Designing a nanobody against a RelE/StbE family toxin

This site asks a binder to cover greasy side chains that sit among charged and polar ones, on a surface made of helix and a neighboring strand. Burying hydrocarbon is generally favorable, but stripping water from a charge is costly unless a partner replaces it. The target is a type II toxin-antitoxin mRNA interferase of the RelE/StbE family, from candidate phyla bacteria, and the binder is a nanobody. All structures and effects on binding described here are computed, and none has been tested in an experiment.

Target sequence: MKIISIKISSHYAKTFDCLPQRAQRKAIEKIKVFQENPFDLSLRTHPLSGKEYKTWAFWIDFRYRIKFFFLSEREVLFLEAGTHSIYK

Starting nanobody: QVQLVESGGGLVQAGGSLRLSCAASERPISDYTMGWFRQAPGKEREFVAAISRSGGSTDYADSVKGRFTISRDNNKNTISLQMNSLKPEDTAVYYCAASSLIVLASREKFYDHWGQGTQVTVSS

Co-folded model of the target and the binder:
């Protein structure tokens, strides 16, 4: 199911800029996959638990992730980009 | 692939107005987030304005806010940039760009397709 809206927070924008350039390029590729199908197997999209209730993450690569939540079935808000530490 | 051609550039006196147009072909612009960038001689290309696929959201560089207006006409497959109160520092080659991302982007790395540019010169 296609995503029709991606909103970003100012925190996401700042954390994305802090990624290494190669990870930023890979993130752009993965976001294109995400907007066509957020559950594409290559993304390894998964819910987060604990105090991150109702938040999700998908892989940029083995090291980097994007944290987001669903505003609706087809709308998302990107919260943060970074290593697995963004799950906290 | 979408192809983009800018037009409407030229010489204008400071304080004047100019309207740039970007015609798209091969693909509908309704599939793209669209942007305008500019590059002055000896400087890096910089963001000017962007507009979402629906036209419901826009973003502008601080240096052009209140003076420039981006618009899109998906039926005519065109994007426009209305430039008012032009200053000599607005002198640059202006580029139309398209992104397959639905995020409203202000950085050139997010744009996949680019026009060849149109020169705008603002005389003092």
């Amino acid at each position: 199911m296609k995503i029709i809206s991606i909103k970003i927070s100012s925190h996401y924008a700042k954390t994305f800029d802090c990624l290494p350039q190669r990870a930023q390029r890979k993130a752009i590729e993965k976001i294109k996959v995400f907007q066509e199908n957020p559950f594409d197997l290559s993304l390894r999209t998964h819910p987060l638990s604990g105090k991150e209730y109702k938040t999700w993450a998908f892989w940029i690569d083995f090291r980097y992730r994007i944290k987001f939540f669903f505003l609706s079935e087809r709308e998302v808000l990107f919260l943060e980009a970074g290593t697995h530490s963004i799950y906290k | 692939q979408v192809q983009l051609v800018e037009s409407g550039g030229g010489l204008v006196q400071a304080g004047g107005s100019l309207r740039l147009s970007c015609a798209a072909s091969e693909r509908p612009i309704s599939d793209y987030t669209m942007g305008w960038f500019r590059q002055a001689p000896g400087k890096e290309r910089e963001f000017v304005a962007a507009i979402s696929r629906s036209g419901g959201s826009t973003d502008y560089a601080d240096s052009v806010k209140g003076r420039f207006t981006i618009s899109r006409d998906n039926n005519k497959n065109t994007i426009s940039l209305q430039m008012n109160s032009l200053k000599p520092e607005d002198t640059a080659v202006y580029y139309c760009a398209a992104s397959s991302l639905i995020v409203l982007a202000s950085r050139e790395k997010f744009y996949d397709h680019w026009g060849q540019g149109t020169q705008v010169t603002v005389s003092s």

Numbering runs sequentially along each chain and follows no antibody scheme. The starting design meets the target through its CDR3 loop and serves as the initial running best. Substitutions are always in the nanobody.

The first candidate combines R107P and D112Y. Both original residues form salt bridges, Arg107 with the target's Asp17 and Asp112 with its Lys32. The pair ranks lower than the start. The model cannot place this binder reliably, so its contacts are unknown. Removing both charge pairs is a plausible cause, though proline also restricts the backbone.

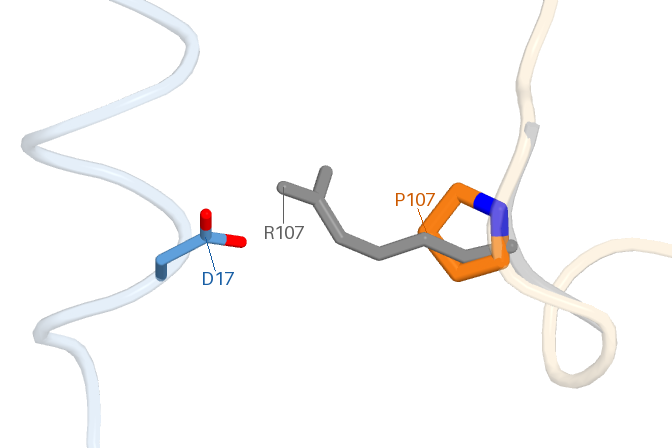
R107P near the target's Asp17, overlaid on the earlier pose, with the old side chain gray, the new one orange and target residues blue. Throughout, dashed lines are the polar contacts of just the one model drawn; the discussion ignores those that don't recur across predictions.

R107D alone reverses the charge facing the target's Asp17. The modelled interaction gets weaker, and no dependable binding geometry emerges. An aspartate here would face another carboxylate, which suggests that the positive charge is useful.

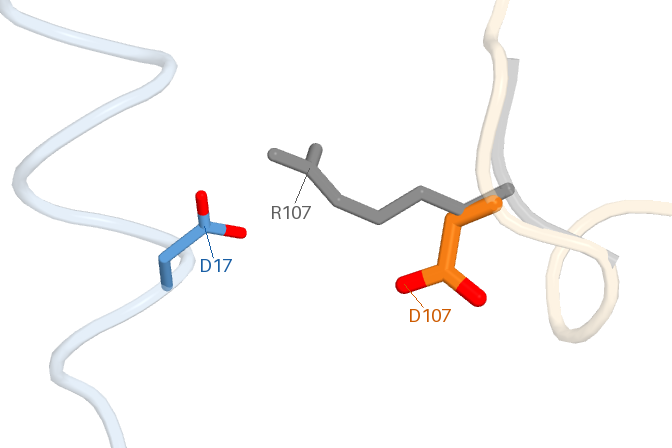
R107D overlaid on the earlier pose, beside the target's Asp17.

Next come L101F and F110Y. Leu101 rests against the target's Ile31 and Lys32, and Phe110 against its Phe16 and Ile28. This candidate scores below the running best, with an uncertain placement. Either the larger ring at 101 or the added hydroxyl at 110 could disturb a close hydrophobic fit.

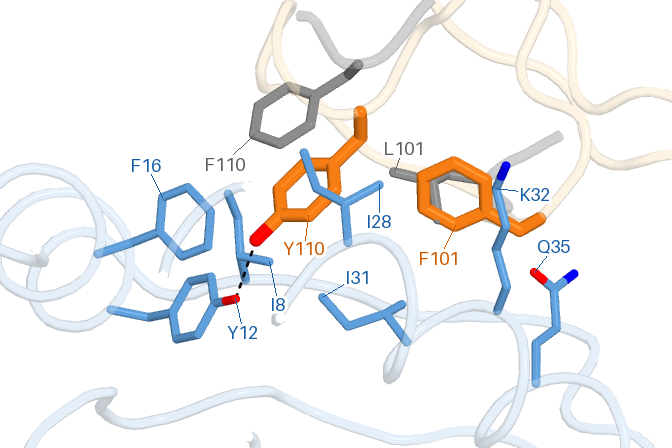
L101F and F110Y among target residues including Phe16, Ile28, Ile31 and Lys32.

Another candidate pairs L101F with S100T, where the serine has a backbone hydrogen bond to the target's Gln35. The combination is computed to be unfavorable, and its pose is unresolved. Phe101 has now appeared in two lower-ranking designs, but never alone, so it remains only a suspect.

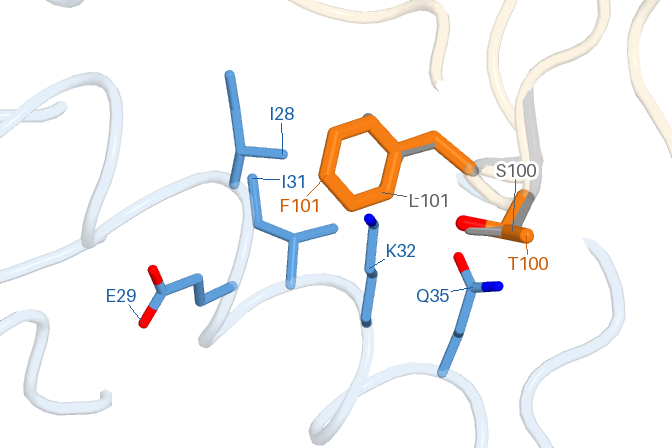
S100T and L101F overlaid on the earlier pose, near the target's Ile31, Lys32 and Gln35.

I102V is tried together with D112Y. Ile102 lies along the target's Ile3, Ile4, Ser5 and Ile6, and also meets Gln35, with which it has a backbone hydrogen bond. Asp112 pairs with the target's Lys32. The design ranks lower and has no trustworthy pose. Losing the salt bridge seems a bigger chemical change than losing one carbon, but the two effects cannot be separated.

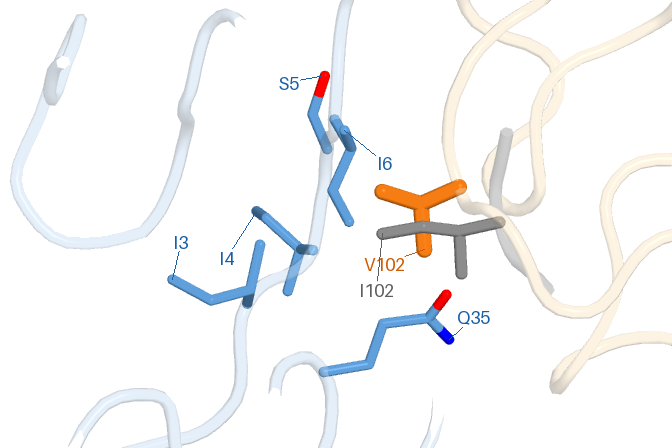
I102V beside the target's Ile3 through Ile6 and Gln35.

I102H and K109S alter that same isoleucine and a lysine that hydrogen bonds to the target's Gln21 and Gln24 while leaning on its Ile28. The predicted interaction weakens, and the model settles on no clear arrangement. Both substitutions take away aliphatic surface, which may be the problem.

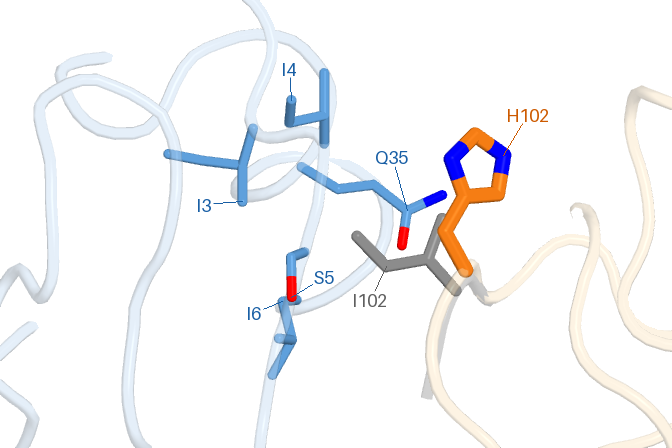
I102H overlaid on the earlier pose, with the target's Ile3 through Ile6 and Gln35.

With S100Y and L101G, the serine bonded to the target's Gln35 grows large, and the leucine covering its Ile31 and Lys32 loses its side chain. The result scores below the running best. No contacts can be read with confidence, although glycine would presumably uncover the helix and loosen the loop.

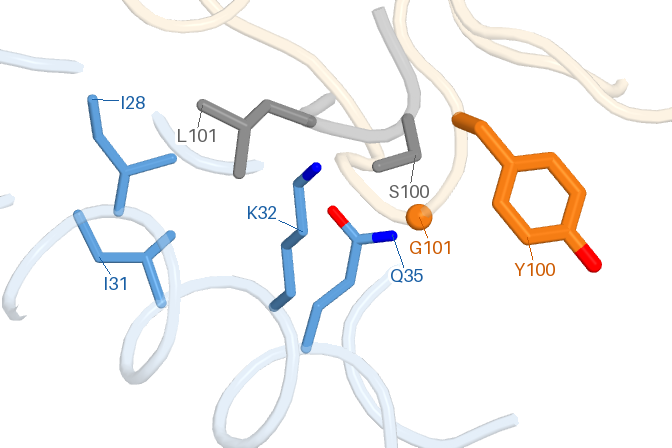
S100Y and L101G near the target's Ile28, Ile31, Lys32 and Gln35.

I102Y, by itself, puts an aromatic ring where isoleucine meets the target's Ile3 through Ile6 and Gln35. It is computed to be unfavorable. The pose is again uncertain, but a reasonable inference is that this spot suits a compact branched side chain better than a long ring.

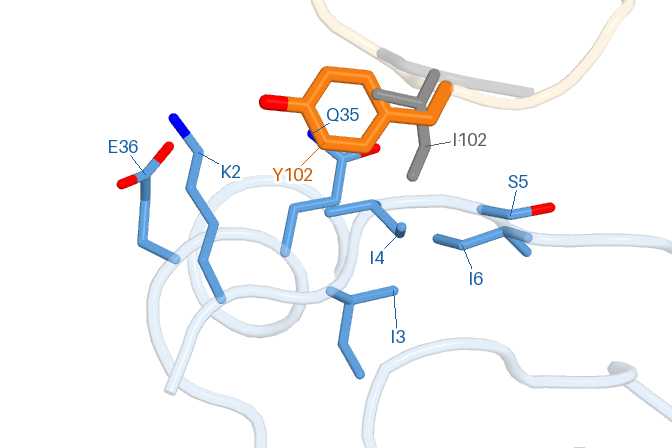
I102Y with target residues including Ile3 through Ile6, Gln35 and Glu36.

S100D replaces the serine whose contact is the backbone hydrogen bond to the target's Gln35. The modelled interaction gets stronger, and this candidate becomes the running best. Asp100 keeps that bond, lies against the target's Lys32 and forms a salt bridge with it. The gain probably comes from giving this lysine a second acidic partner alongside the binder's Asp112.

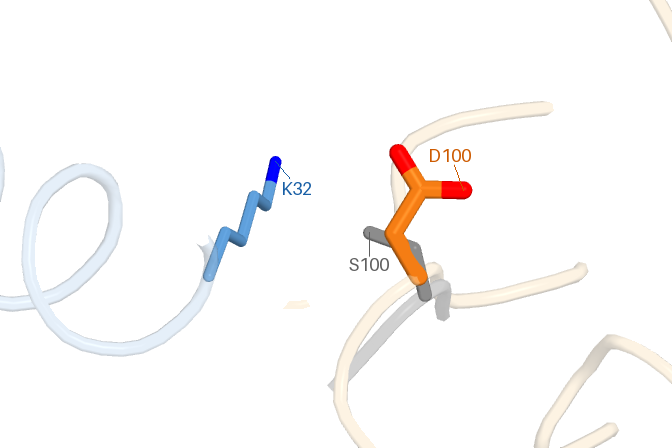
S100D beside the target's Lys32.

On that background, L101N changes a leucine now touching the target's Ile28, Ile31 and Lys32. It ranks lower. Asn101 hydrogen bonds to the backbone of Ile28 and still touches Ile31, but no longer lies against Ile28 or Lys32. The new bond apparently does not repay the lost hydrophobic contact and the cost of taking an amide out of water.

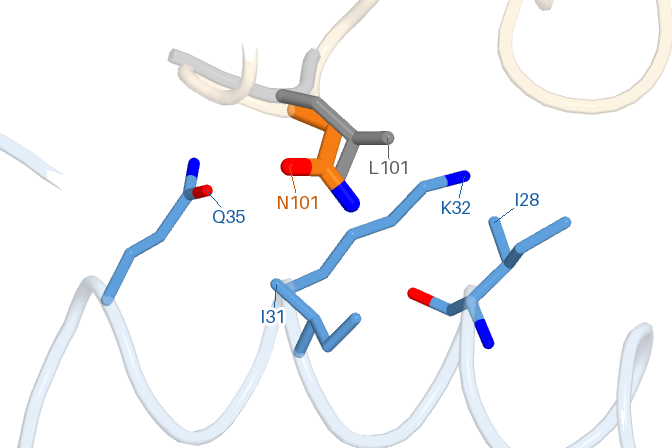
L101N with the target's Ile28, Ile31, Lys32 and Gln35.

L101R puts a long, charged side chain on the same patch of Ile28, Ile31 and Lys32. The candidate scores far below the running best and cannot be positioned reliably. A positive charge among hydrophobic residues and next to the target's lysine is likely a poor match on both grounds.

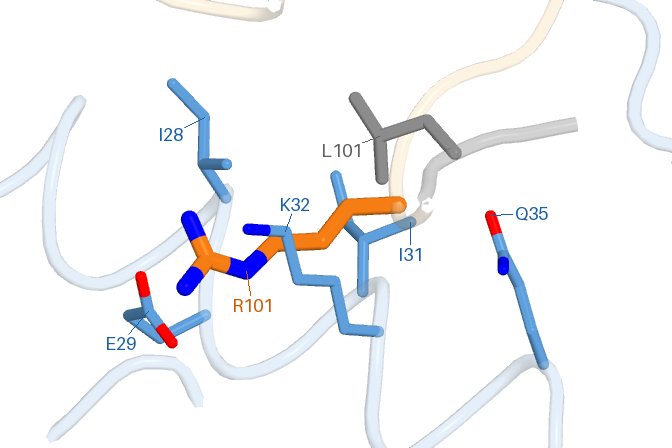
L101R overlaid on the earlier pose, near target residues including Ile28, Ile31 and Lys32.

K109L swaps out the lysine that hydrogen bonds to the target's Gln21 and Gln24 and touches its Ile28. This ranks higher and is carried forward with Asp100. Leu109 gives up the hydrogen bonds and keeps the contact with Ile28. Exposed hydrogen bonds often add little because water offers similar ones, and leucine may cover Ile28 without the cost of partly burying a charge.

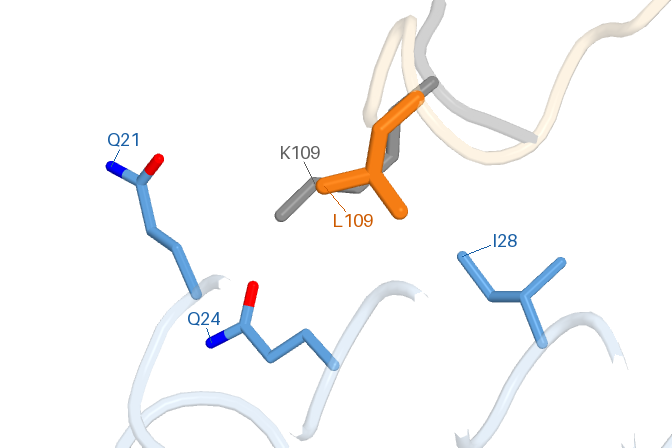
K109L near the target's Gln21, Gln24 and Ile28.

I102V now appears with V103I. Ile102 spans the target's Ile3 through Ile6 and Gln35, while Val103 touches its Ile6. The pair is computed to be favorable, and both substitutions join the running best. Val102 lets go of Ile3 but keeps its other contacts, including the backbone hydrogen bond, and Ile103 reaches Ile31 as well as Ile6. Bridging the target's strand and helix may explain the gain, though neither substitution is tested alone.

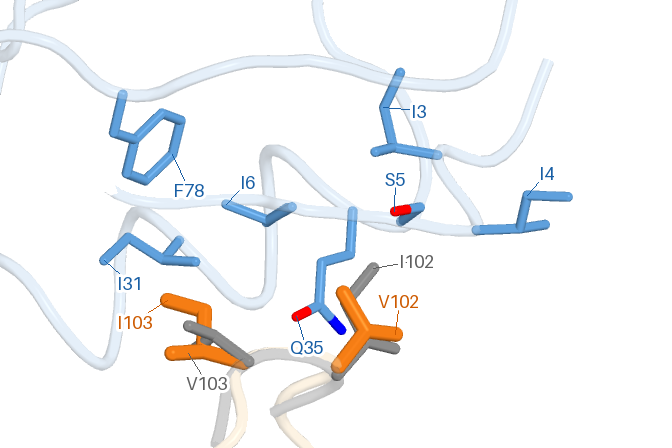
I102V and V103I among target residues including Ile3 through Ile6, Ile31 and Phe78.

L101H replaces the leucine lying on the target's Ile31 and Lys32. The modelled interaction gets weaker. His101 keeps both contacts and hydrogen bonds to the backbone of Ile28. Elsewhere, the binder's Phe110 gains contact with the target's Ile31, and its Leu109 loses contact with Arg25. The contacts alone do not explain the drop, but as with asparagine, a polar group may be costly here.

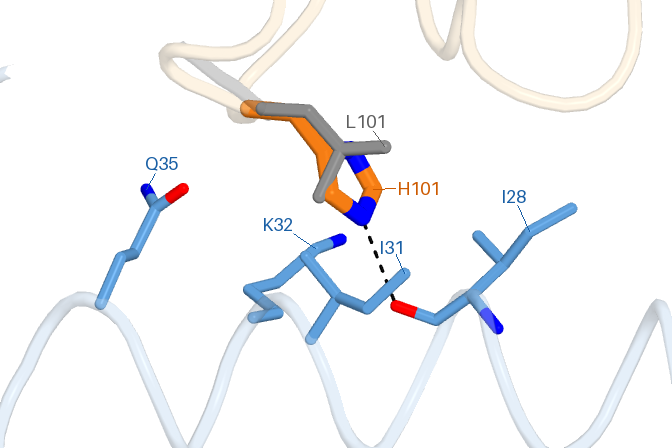
L101H with the target's Ile28, Ile31, Lys32 and Gln35.

R53Y and D100K are made together. Arg53, in CDR2, only grazes the target's Gln35, whereas Asp100 has its backbone bond to Gln35 and its salt bridge to Lys32. The candidate ranks far lower. Tyr53 makes no persistent contact, and Lys100 retains only the backbone bond. Turning attraction to Lys32 into repulsion is the likelier cause, although a contribution from position 53 cannot be excluded.

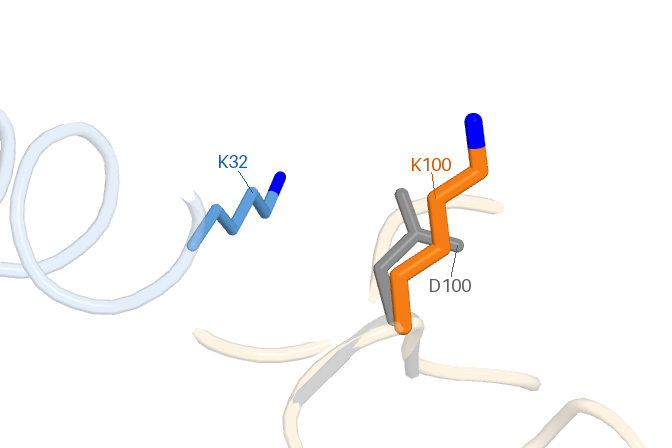
D100K beside the target's Lys32.

F110I exchanges the ring that contacts the target's Phe16 and Ile28 for a smaller branched group. It scores below the running best. Ile110 touches Ile28 but no longer reaches Phe16. The binder's Leu101 picks up the target's Gln35 and its Leu109 picks up Gln24, while Asp100 fits less closely against Lys32. Hydrophobicity alone seems insufficient at 110, where the ring's reach probably matters.

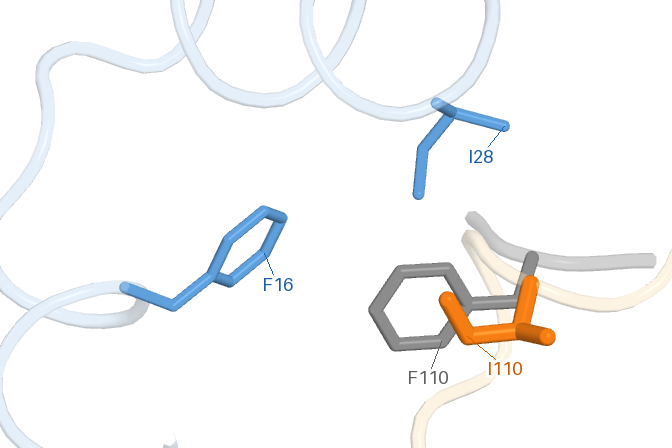
F110I with the target's Phe16 and Ile28.

V102I and I103G restore isoleucine in place of the valine along the target's Ile4 through Ile6 and Gln35, and remove the side chain bridging its Ile6 and Ile31. The modelled interaction becomes much weaker. Ile102 touches Ile3, Ile4 and Gln35 and keeps the backbone bond, but Gly103 has no lasting contact, and neither residue covers Ile6. Since earlier running bests carried Ile102, the missing side chain at 103 is the more likely cause.

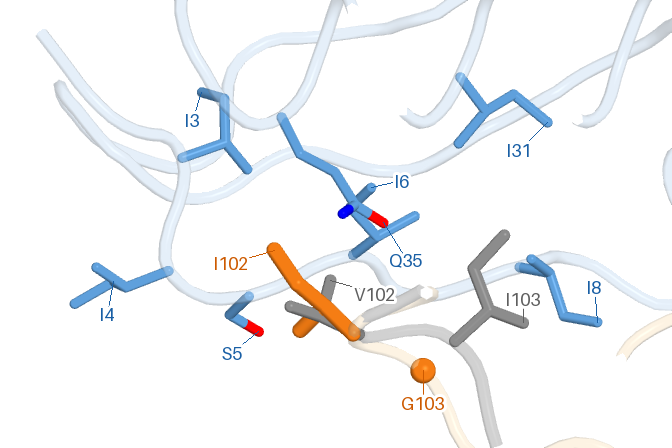
V102I and I103G near target residues including Ile3 through Ile6, Ile31 and Gln35.

L101P puts proline in place of the leucine on the target's Ile31 and Lys32. This is computed to be strongly unfavorable, and no credible pose results. Proline has less reach and constrains the backbone, so it may distort the stretch whose neighboring residues hydrogen bond to Gln35.

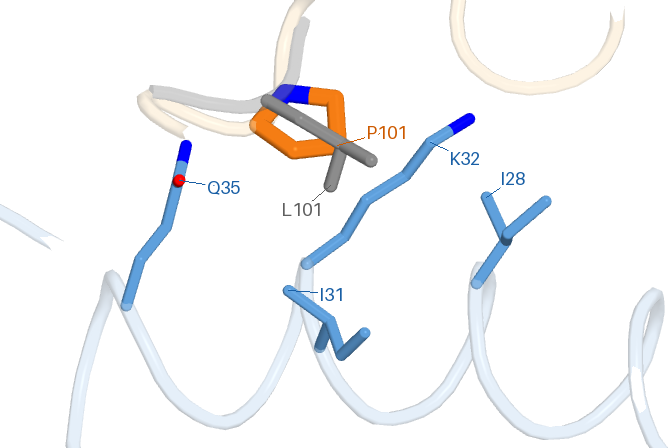
L101P near the target's Ile28, Ile31, Lys32 and Gln35.

D100Y and D112E change both aspartates that form salt bridges with the target's Lys32. The design scores far below the running best. Glu112 preserves its bridge. Tyr100 keeps the backbone bond to Gln35 and adds a hydrogen bond to the target's Glu36, but loses Lys32. This points to the loss of the acid at 100, though the longer side chain at 112 could also contribute.

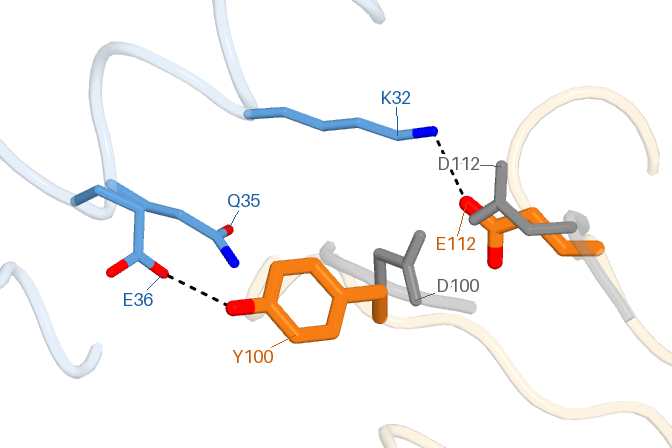
D100Y and D112E with the target's Lys32, Gln35 and Glu36.

The best design overall carries S100D, I102V, V103I and K109L. It ranks far higher than the start, and its predicted interface is moderately confident.

Final nanobody: QVQLVESGGGLVQAGGSLRLSCAASERPISDYTMGWFRQAPGKEREFVAAISRSGGSTDYADSVKGRFTISRDNNKNTISLQMNSLKPEDTAVYYCAASDLVILASRELFYDHWGQGTQVTVSS

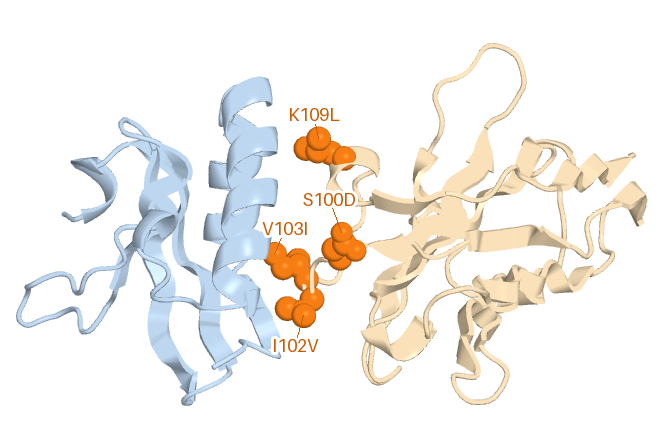
The final complex, with the target pale blue, the binder pale orange and side chains that differ from the start as orange spheres.

The predictions favor a CDR3 with a hydrophobic center and complementary charges around it. In the center, they favor leucine at 101 against the target's Ile31 and Lys32, and compact branched residues at 102 and 103, with valine and isoleucine together covering Ile4 through Ile6 and reaching Ile31. Leucine at 109 suits Ile28 and the nearby Arg25, and phenylalanine at 110 spans Phe16 and Ile28. Around these, the preferred design has aspartates at 100 and 112 for the target's Lys32, arginine at 107 for its Asp17 and Gln24, and backbone hydrogen bonds from 100 and 102 to Gln35.

The same predictions argue against polar residues, positive charge or proline at 101, a bulky ring at 102, and a smaller side chain at 110. They also disfavor an acid at 107 and, on evidence from paired substitutions, glycine at 103 or removal of either acid facing Lys32. On this surface, an extra hydrogen bond is not predicted to make up for lost hydrophobic cover or a lost salt bridge.